Interviewer: How does a small protein grip a surface where alanines offer little to hold and acidic side chains are costly to bury? That is the problem at this site on a DUF5648 domain-containing protein from Enterococcus.

The target is: MNKSKFIKAALLAGMGVASFSVASEAADAAMLYRAYNPNTGEHLYTANYNEIPFVVKAGWRDEALAWEVPDTLGIPVYRVFNPNNGGDHHYTVNMNEVNMLVDAGWNFEGIAWNSGGGTPVHRLYNPNAKTGTHHLTINGDEKDILVKAGWKYEGVAMYSGPDAAVLAEQ

The starting 66-residue minibinder is: QRRRKRKYTLRTDGARKLSEDEIVATGTLFDEDGDVVAVLTRVLSADATAREIRAGLIEKALEVLQ

This is the structural model for those sequences.
């Protein structure tokens, strides 16, 4: 999209009685997508949208945007894969956690995305599941529903990226 | 004494798949006290980038703040 078109639209919108303009916005952010496997209960989180059509063809449900993440900055979020019991993924900013999981037989899959300075991302654990044991969400209502359904709240695991634009009165 | 100019914060909340080709993006507009002023939606292409989604929601927010 043309930058001058953005600026002109903001200025034209501000020509009325009260006018607002974009004072700041996150420079670059990526979308983190979520997919759900109804057969295993696993949620896949990925900033690589190309993974979504692939898993959808395998029977997963595309759940669209999970939250925004920083494109180039932030703290790396690592992805680790357990090949046992049909597979399961774990996401963590803590390299000590990665090392412990690798020692326990999990496969390190590298950096999945970056944790920012935005909204807390809540981690929940399902003690009654053999796969799909963890869920990540920025939605506090979803967290509360899962706790009521018997999931264990494990606290804030990471943060979303800069996900805000500031609109200021002229 | 001059009036303080207002600021609002737009947060991108997410998007849902509407069809193979379209998503519905959602954002929340907050005032300076952190109170919700509006919840905004925008239908966009399913391949819209984060930047395009935020831009579309900004456009909606500017319309609402008129």
């Amino acid at each position: 999209m043309n930058k001058s078109k953005f600026i002109k639209a903001a200025l034209l919108a501000g020509m009325g009685v009260a006018s607002f303009s974009v004072a700041s916005e996150a420079a670059d952010a990526a979308m983190l997508y979520r997919a759900y496997n109804p057969n295993t209960g696993e949620h896949l989180y990925t900033a690589n949208y190309n993974e979504i059509p692939f898993v959808v063809k395998a029977g997963w449900r595309d759940e669209a945007l999970a939250w925004e993440v920083p494109d180039t900055l932030g703290i790396p979020v690592y992805r680790v894969f357990n090949p046992n019991n049909g597979g399961d993924h774990h996401y963590t900013v803590n390299m000590n956690e990665v090392n412990m999981l690798v020692d326990a037989g999990w496969n390190f899959e590298g950096i999945a995305w970056n944790s920012g300075g935005g909204t807390p991302v809540h981690r929940l654990y399902n003690p009654n599941a053999k796969t799909g044991t963890h869920h990540l969400t920025i939605n506090g209502d979803e967290k509360d529903i899962l706790v009521k359904a018997g999931w264990k709240y494990e606290g804030v695991a990471m943060y979303s990226g800069p996900d805000a634009a500031v609109l200021a009165e002229q | 004494q001059r009036r303080r100019k207002r600021k609002y914060t737009l947060r991108t909340d997410g998007a849902r798949k509407l069809s193979e080709d379209e998503i519905v993006a959602t954002g929340t507009l907050f005032d300076e006290d952190g109170d919700v002023v509006a919840v905004l939606t925008r239908v966009l292409s399913a391949d819209a980038t984060a930047r395009e989604i935020r831009a579309g929601l900004i456009e909606k927010a500017l319309e609402v703040l008129q």

Designer: It has to exclude water while giving buried polar groups new partners. Every structure and binding effect here comes from computation rather than measurement. The starting design serves as the reference until a mutant beats it.

Interviewer: Take R54A, in the binder's helix. What does the arginine touch?

Designer: The reference has no reliable placement on the target, so none of its residues has known partners. Trimming the arginine is predicted to be damaging, and the placement stays uncertain.

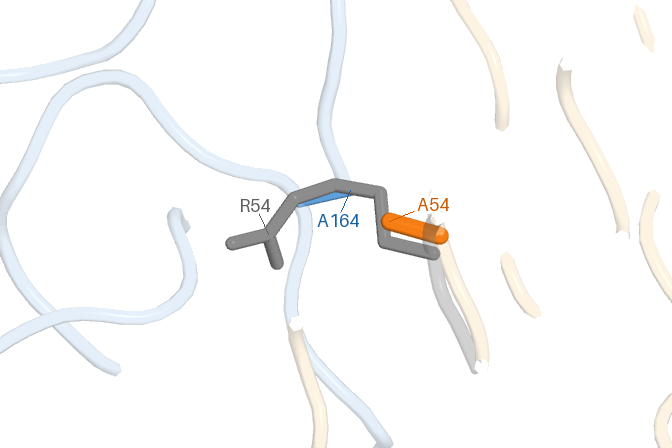
R54A near target A164, with the old binder overlaid on the new pose; close-ups show old side chains in gray, new ones in orange and target residues in blue. In every panel, a dashed line is a polar contact in that particular model; the text counts only contacts that most of the models share.

Interviewer: What about an aromatic ring there, R54F?

Designer: Predicted binding is reduced. No dependable contacts emerge to explain it.

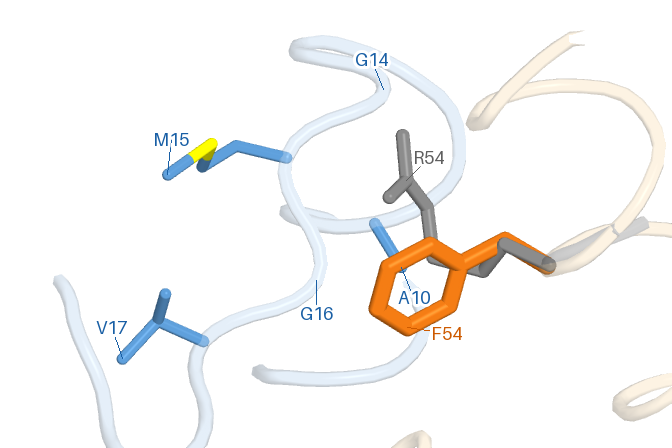
R54F near target A10 and G14 to V17, with the old binder overlaid on the new pose.

Interviewer: K5R/R16Y/I58M changes the N-terminal loop, the first strand and the helix.

Designer: This mutant scores below the reference. Its docking is unresolved, and no single replacement can be blamed.

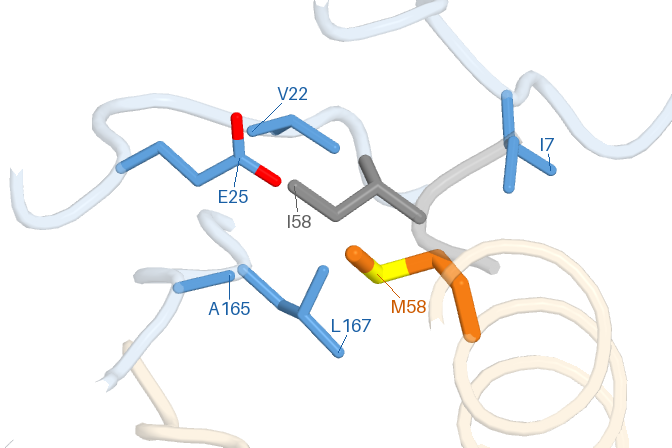
I58M with target I7, V22, E25, A165 and L167.

Interviewer: R11D/A15S/R54K reverses a charge and adds a hydroxyl on the strand, while keeping position 54 positive.

Designer: The set is predicted to be deleterious. With no settled pose and two other changes, it cannot tell us whether lysine substitutes for arginine.

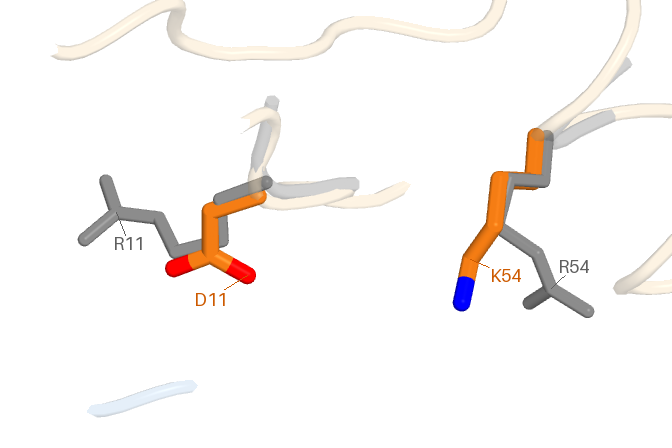
R54K and R11D, with the old binder overlaid on the new pose and no target residue close enough to draw.

Interviewer: R16I/A48G/L65V puts beta-branched side chains in the strand and helix, and glycine in a loop.

Designer: Predicted binding is reduced. Valine suits helices less than leucine does, but without a credible complex that is only a possible cause.

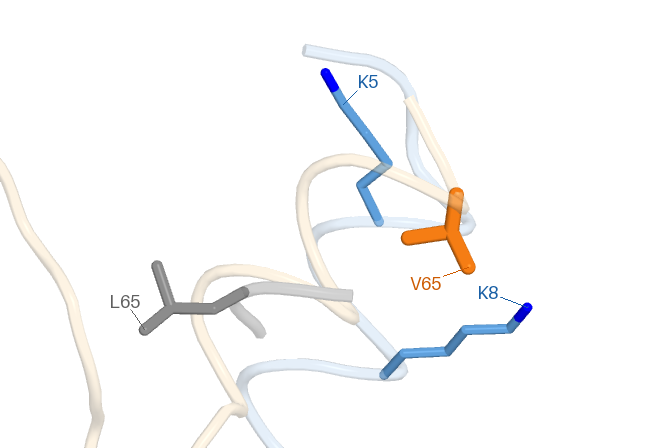
L65V near target K5 and K8, with the old binder overlaid on the new pose.

Interviewer: R6K/A50L/R54L swaps a basic loop residue and adds two leucines to the helix.

Designer: Together they are predicted to be damaging. The binder still finds no definite position, and their effects cannot be separated.

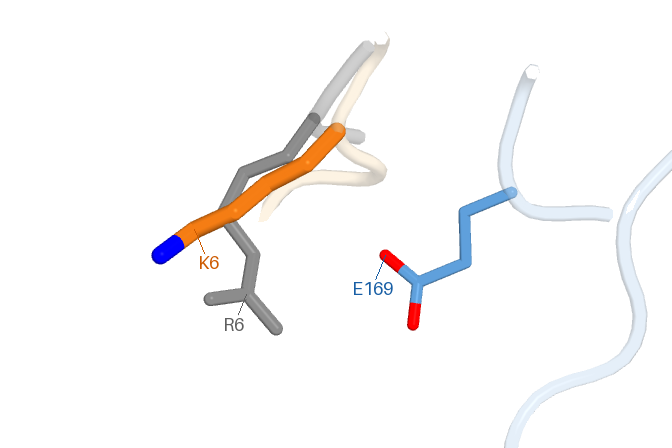
R6K near target E169, with the old binder overlaid on the new pose.

Interviewer: How does shortening a helix isoleucine, I58A, fare?

Designer: It is predicted to be neutral, so the reference stays. The alanine just grazes target V166, apparently too little to matter.

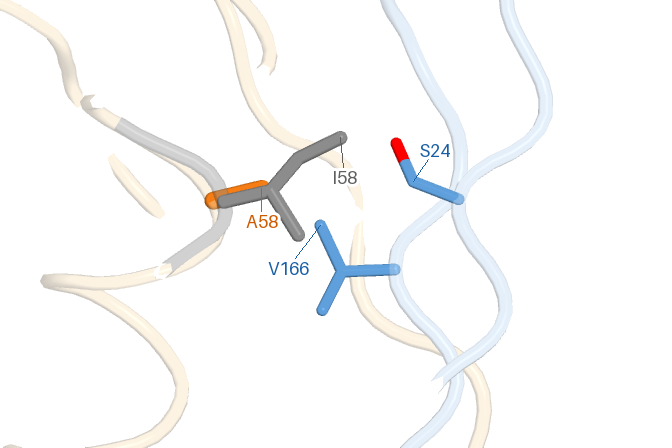
I58A near target S24 and V166, with the old binder overlaid on the new pose.

Interviewer: R3H/R51W/R54N replaces one loop arginine and two in the helix.

Designer: It scores below the reference. Losing positive charge could hurt against an acidic site, though no trustworthy contacts support that.

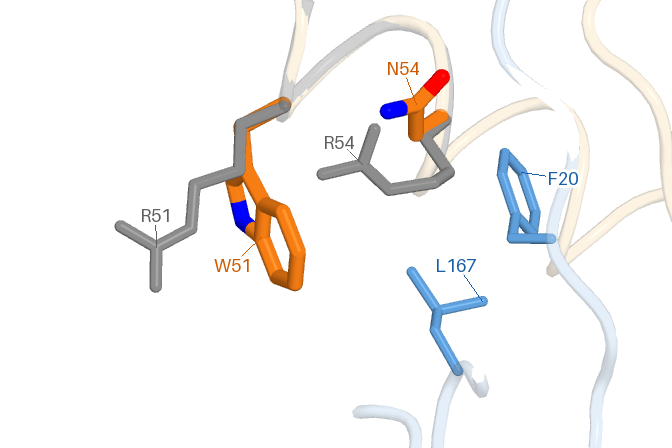
R54N and R51W near target F20 and L167, with the old binder overlaid on the new pose.

Interviewer: A15L/R51L/L65Q adds leucines to strand and helix, and makes the helix's end more polar.

Designer: That is predicted to be deleterious, with the arrangement too uncertain to say why.

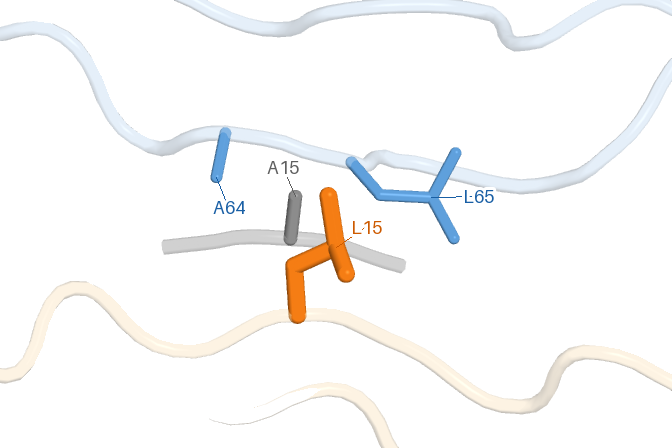
A15L with target A64 and L65.

Interviewer: L10R/I58T/L62V puts a charge on the strand and shrinks two helix side chains.

Designer: Predicted binding is reduced. The replacements might disturb the binder's own packing, but no clear interface is available to judge.

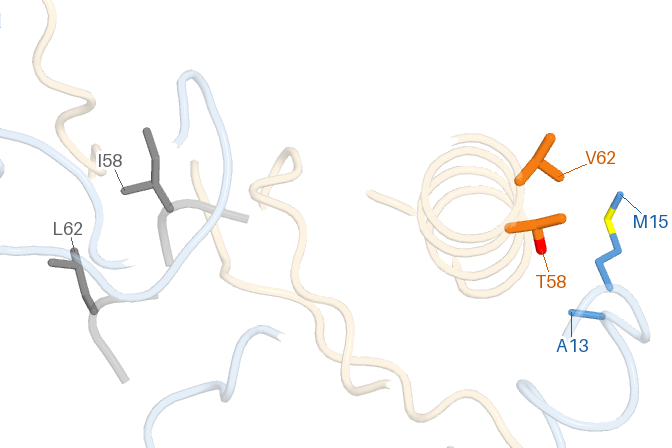
L62V and I58T near target A13 and M15, with the old binder overlaid on the new pose.

Interviewer: And R51E/I53A/L65K, all in the helix?

Designer: This trio is predicted to be damaging. The binding mode remains undefined, and so does the cause.

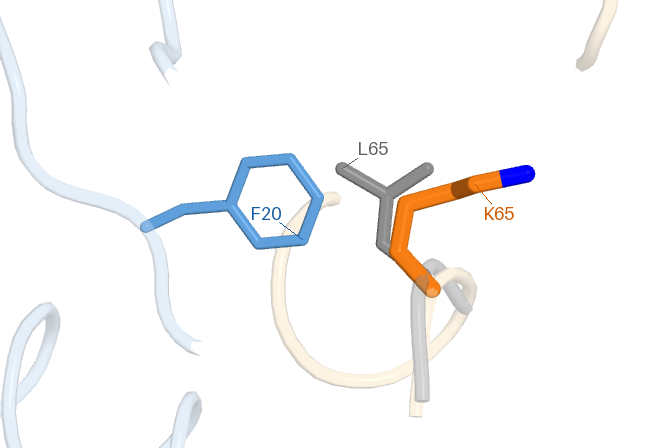
L65K near target F20, with the old binder overlaid on the new pose.

Interviewer: What about A50L alone, near the start of the helix?

Designer: The alanine has no established partner. Predicted binding is greatly improved, and this mutant becomes the reference. The binder now takes a defined position, with its leucine against target A29, A30, M31 and E68. Leucine probably reaches a largely nonpolar patch that alanine cannot cover, anchoring the helix. The same leucine appears in R6K/A50L/R54L, which suggests that one or both of those other replacements cancel its benefit.

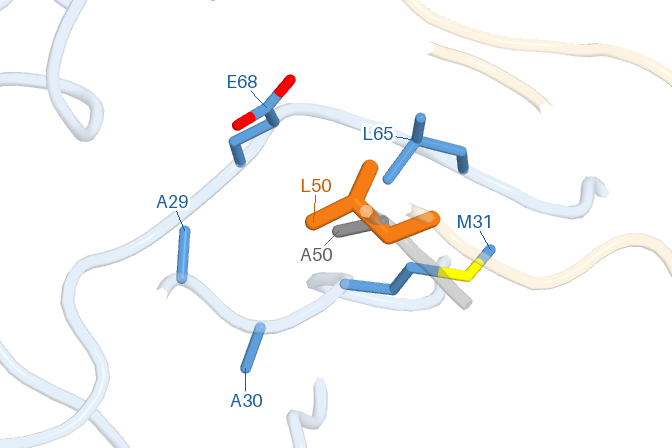
A50L with target A29, A30, M31, L65 and E68.

Interviewer: On that background, consider K7I in the first strand.

Designer: The lysine rests against target V166 and A168. Replacing it is predicted to be deleterious. Isoleucine only brushes target V166 and L167, and binder L10 loses its packing on target A164. A more hydrophobic side chain seems not to guarantee a closer fit.

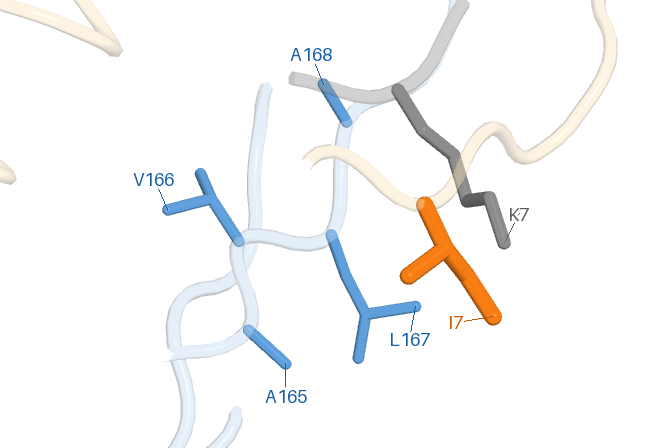
K7I with target A165, V166, L167 and A168.

Interviewer: What happens with K7V/K17R/A55Q?

Designer: Binder K7 has those same partners, K17 packs and forms a salt bridge with target D62, and A55 in the helix has no persistent target contact. The combination is predicted to be advantageous, and all three replacements enter the reference.

Valine lightly touches target V166, L167 and A168, arginine keeps both interactions with D62, and glutamine finds no lasting partner. Elsewhere, binder T12 gains a backbone hydrogen bond with target D163, and binder R54 bonds to the backbones of target A26 and P162. Binder T9 stops packing on D163, and L10 loses its packing and backbone bond with target A164. The new bonds may outweigh those losses, but no one replacement can take the credit.

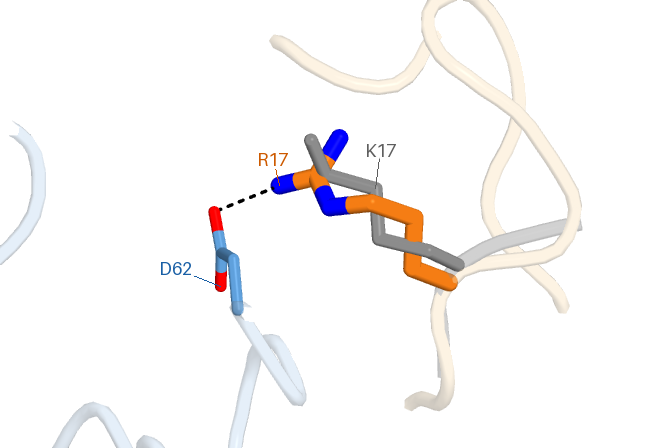
K17R with target D62.

Interviewer: What is at stake in T12Y/I58V/L62T?

Designer: Binder T12 packs and hydrogen-bonds with target E68, besides its backbone bond to D163. In the helix, I58 contacts target V22, and L62 lies against target F20, S21 and L167. This mutant scores far below the reference, and its placement becomes unreliable. Tyrosine may crowd the threonine's space while the smaller helix residues cover less hydrophobic surface, though their shares are unknown.

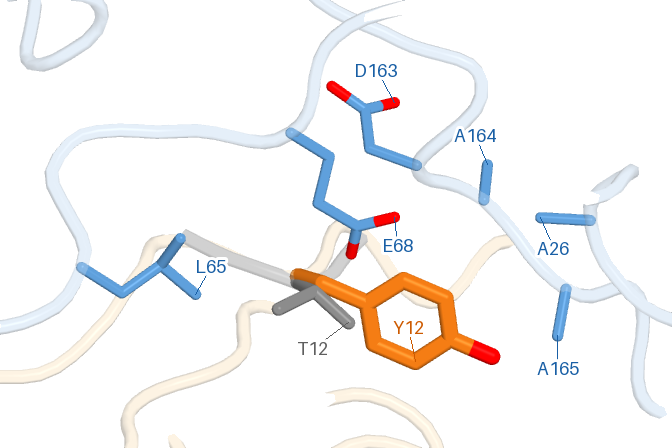
T12Y with target A26, L65, E68 and D163 to A165, the mutant overlaid on the earlier design's pose.

Interviewer: And Y8K, on the strand?

Designer: The tyrosine leans on target F20, and its backbone bonds to target L167. Predicted binding is reduced. Lysine keeps both contacts, but the binder loses the bonds from T12 to target D163 and from R54 to target P162, along with I58's packing on target V22. The earlier contacts of binder T9 and L10 return. A flexible, charged chain may cover phenylalanine less well than a ring does, letting the interface loosen.

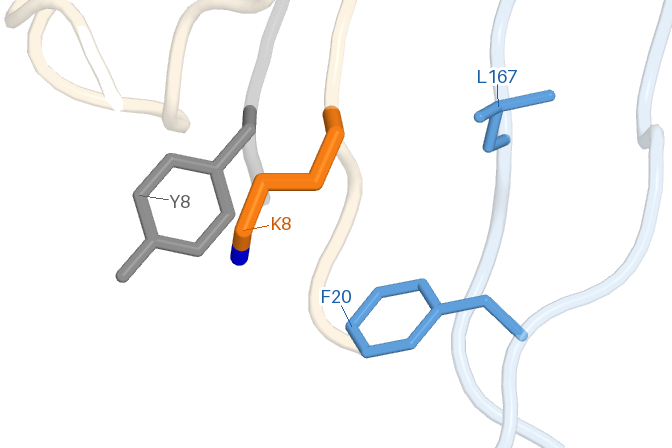
Y8K with target F20 and L167.

Interviewer: What about a ring next door, V7Y?

Designer: The valine makes only glancing contact with target V166, L167 and A168. Tyrosine is predicted to be severely damaging. It packs against L167, but the binder shifts. Binder R6 loses target F20 and trades its backbone bond with E169 for one with A168. Binder R4 bonds to the backbone of target Q170, and K5 moves from Q170 to L167. The bulky ring plausibly pushes the paired backbones out of register.

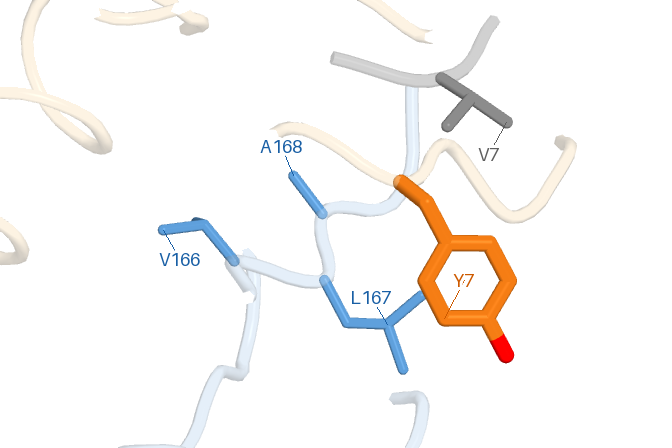
V7Y with target V166, L167 and A168.

Interviewer: Which design comes out best overall?

Designer: The one carrying K7V/K17R/A50L/A55Q, which scores far above the start and has a confidently modelled interface.

Its sequence is: QRRRKRVYTLRTDGARRLSEDEIVATGTLFDEDGDVVAVLTRVLSADATLREIRQGLIEKALEVLQ

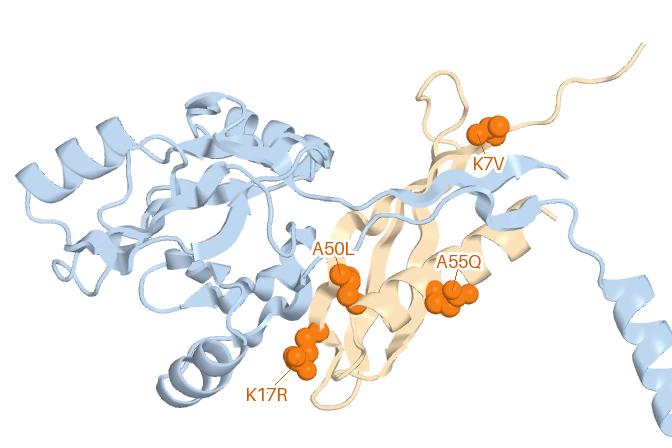
The final complex, with the target in pale blue, the binder in pale orange and side chains that differ from the start as orange spheres.

Interviewer: What does this target want from a binder?

Designer: The predictions favor a paired strand beside a hydrophobic helix face. The backbones of binder R6, Y8, L10 and T12 bond to target E169, L167, A165 and D163 respectively, and binder A15 pairs with target L65. On the helix, leucine at 50 has the clearest support, covering the patch around target M31. Binder I58, L62 and L65 cover the region of target F20, V22 and L167, helped by the aromatic Y8.

Polar side chains meet the acids in the model: binder R3 and R6 pair with target E169, R17 with D62, and T12 and R54 with E68. R54 also bonds to the target backbone at A26, A27 and P162. Every mutant replacing it scores below its reference, although all of those lack a reliable pose.

The predictions argue against isoleucine or especially tyrosine at binder position 7, lysine at 8, and enlarging position 12 while shrinking 58 and 62. They favor adding bulk where it covers nonpolar target surface and leaves the backbone pairing in register.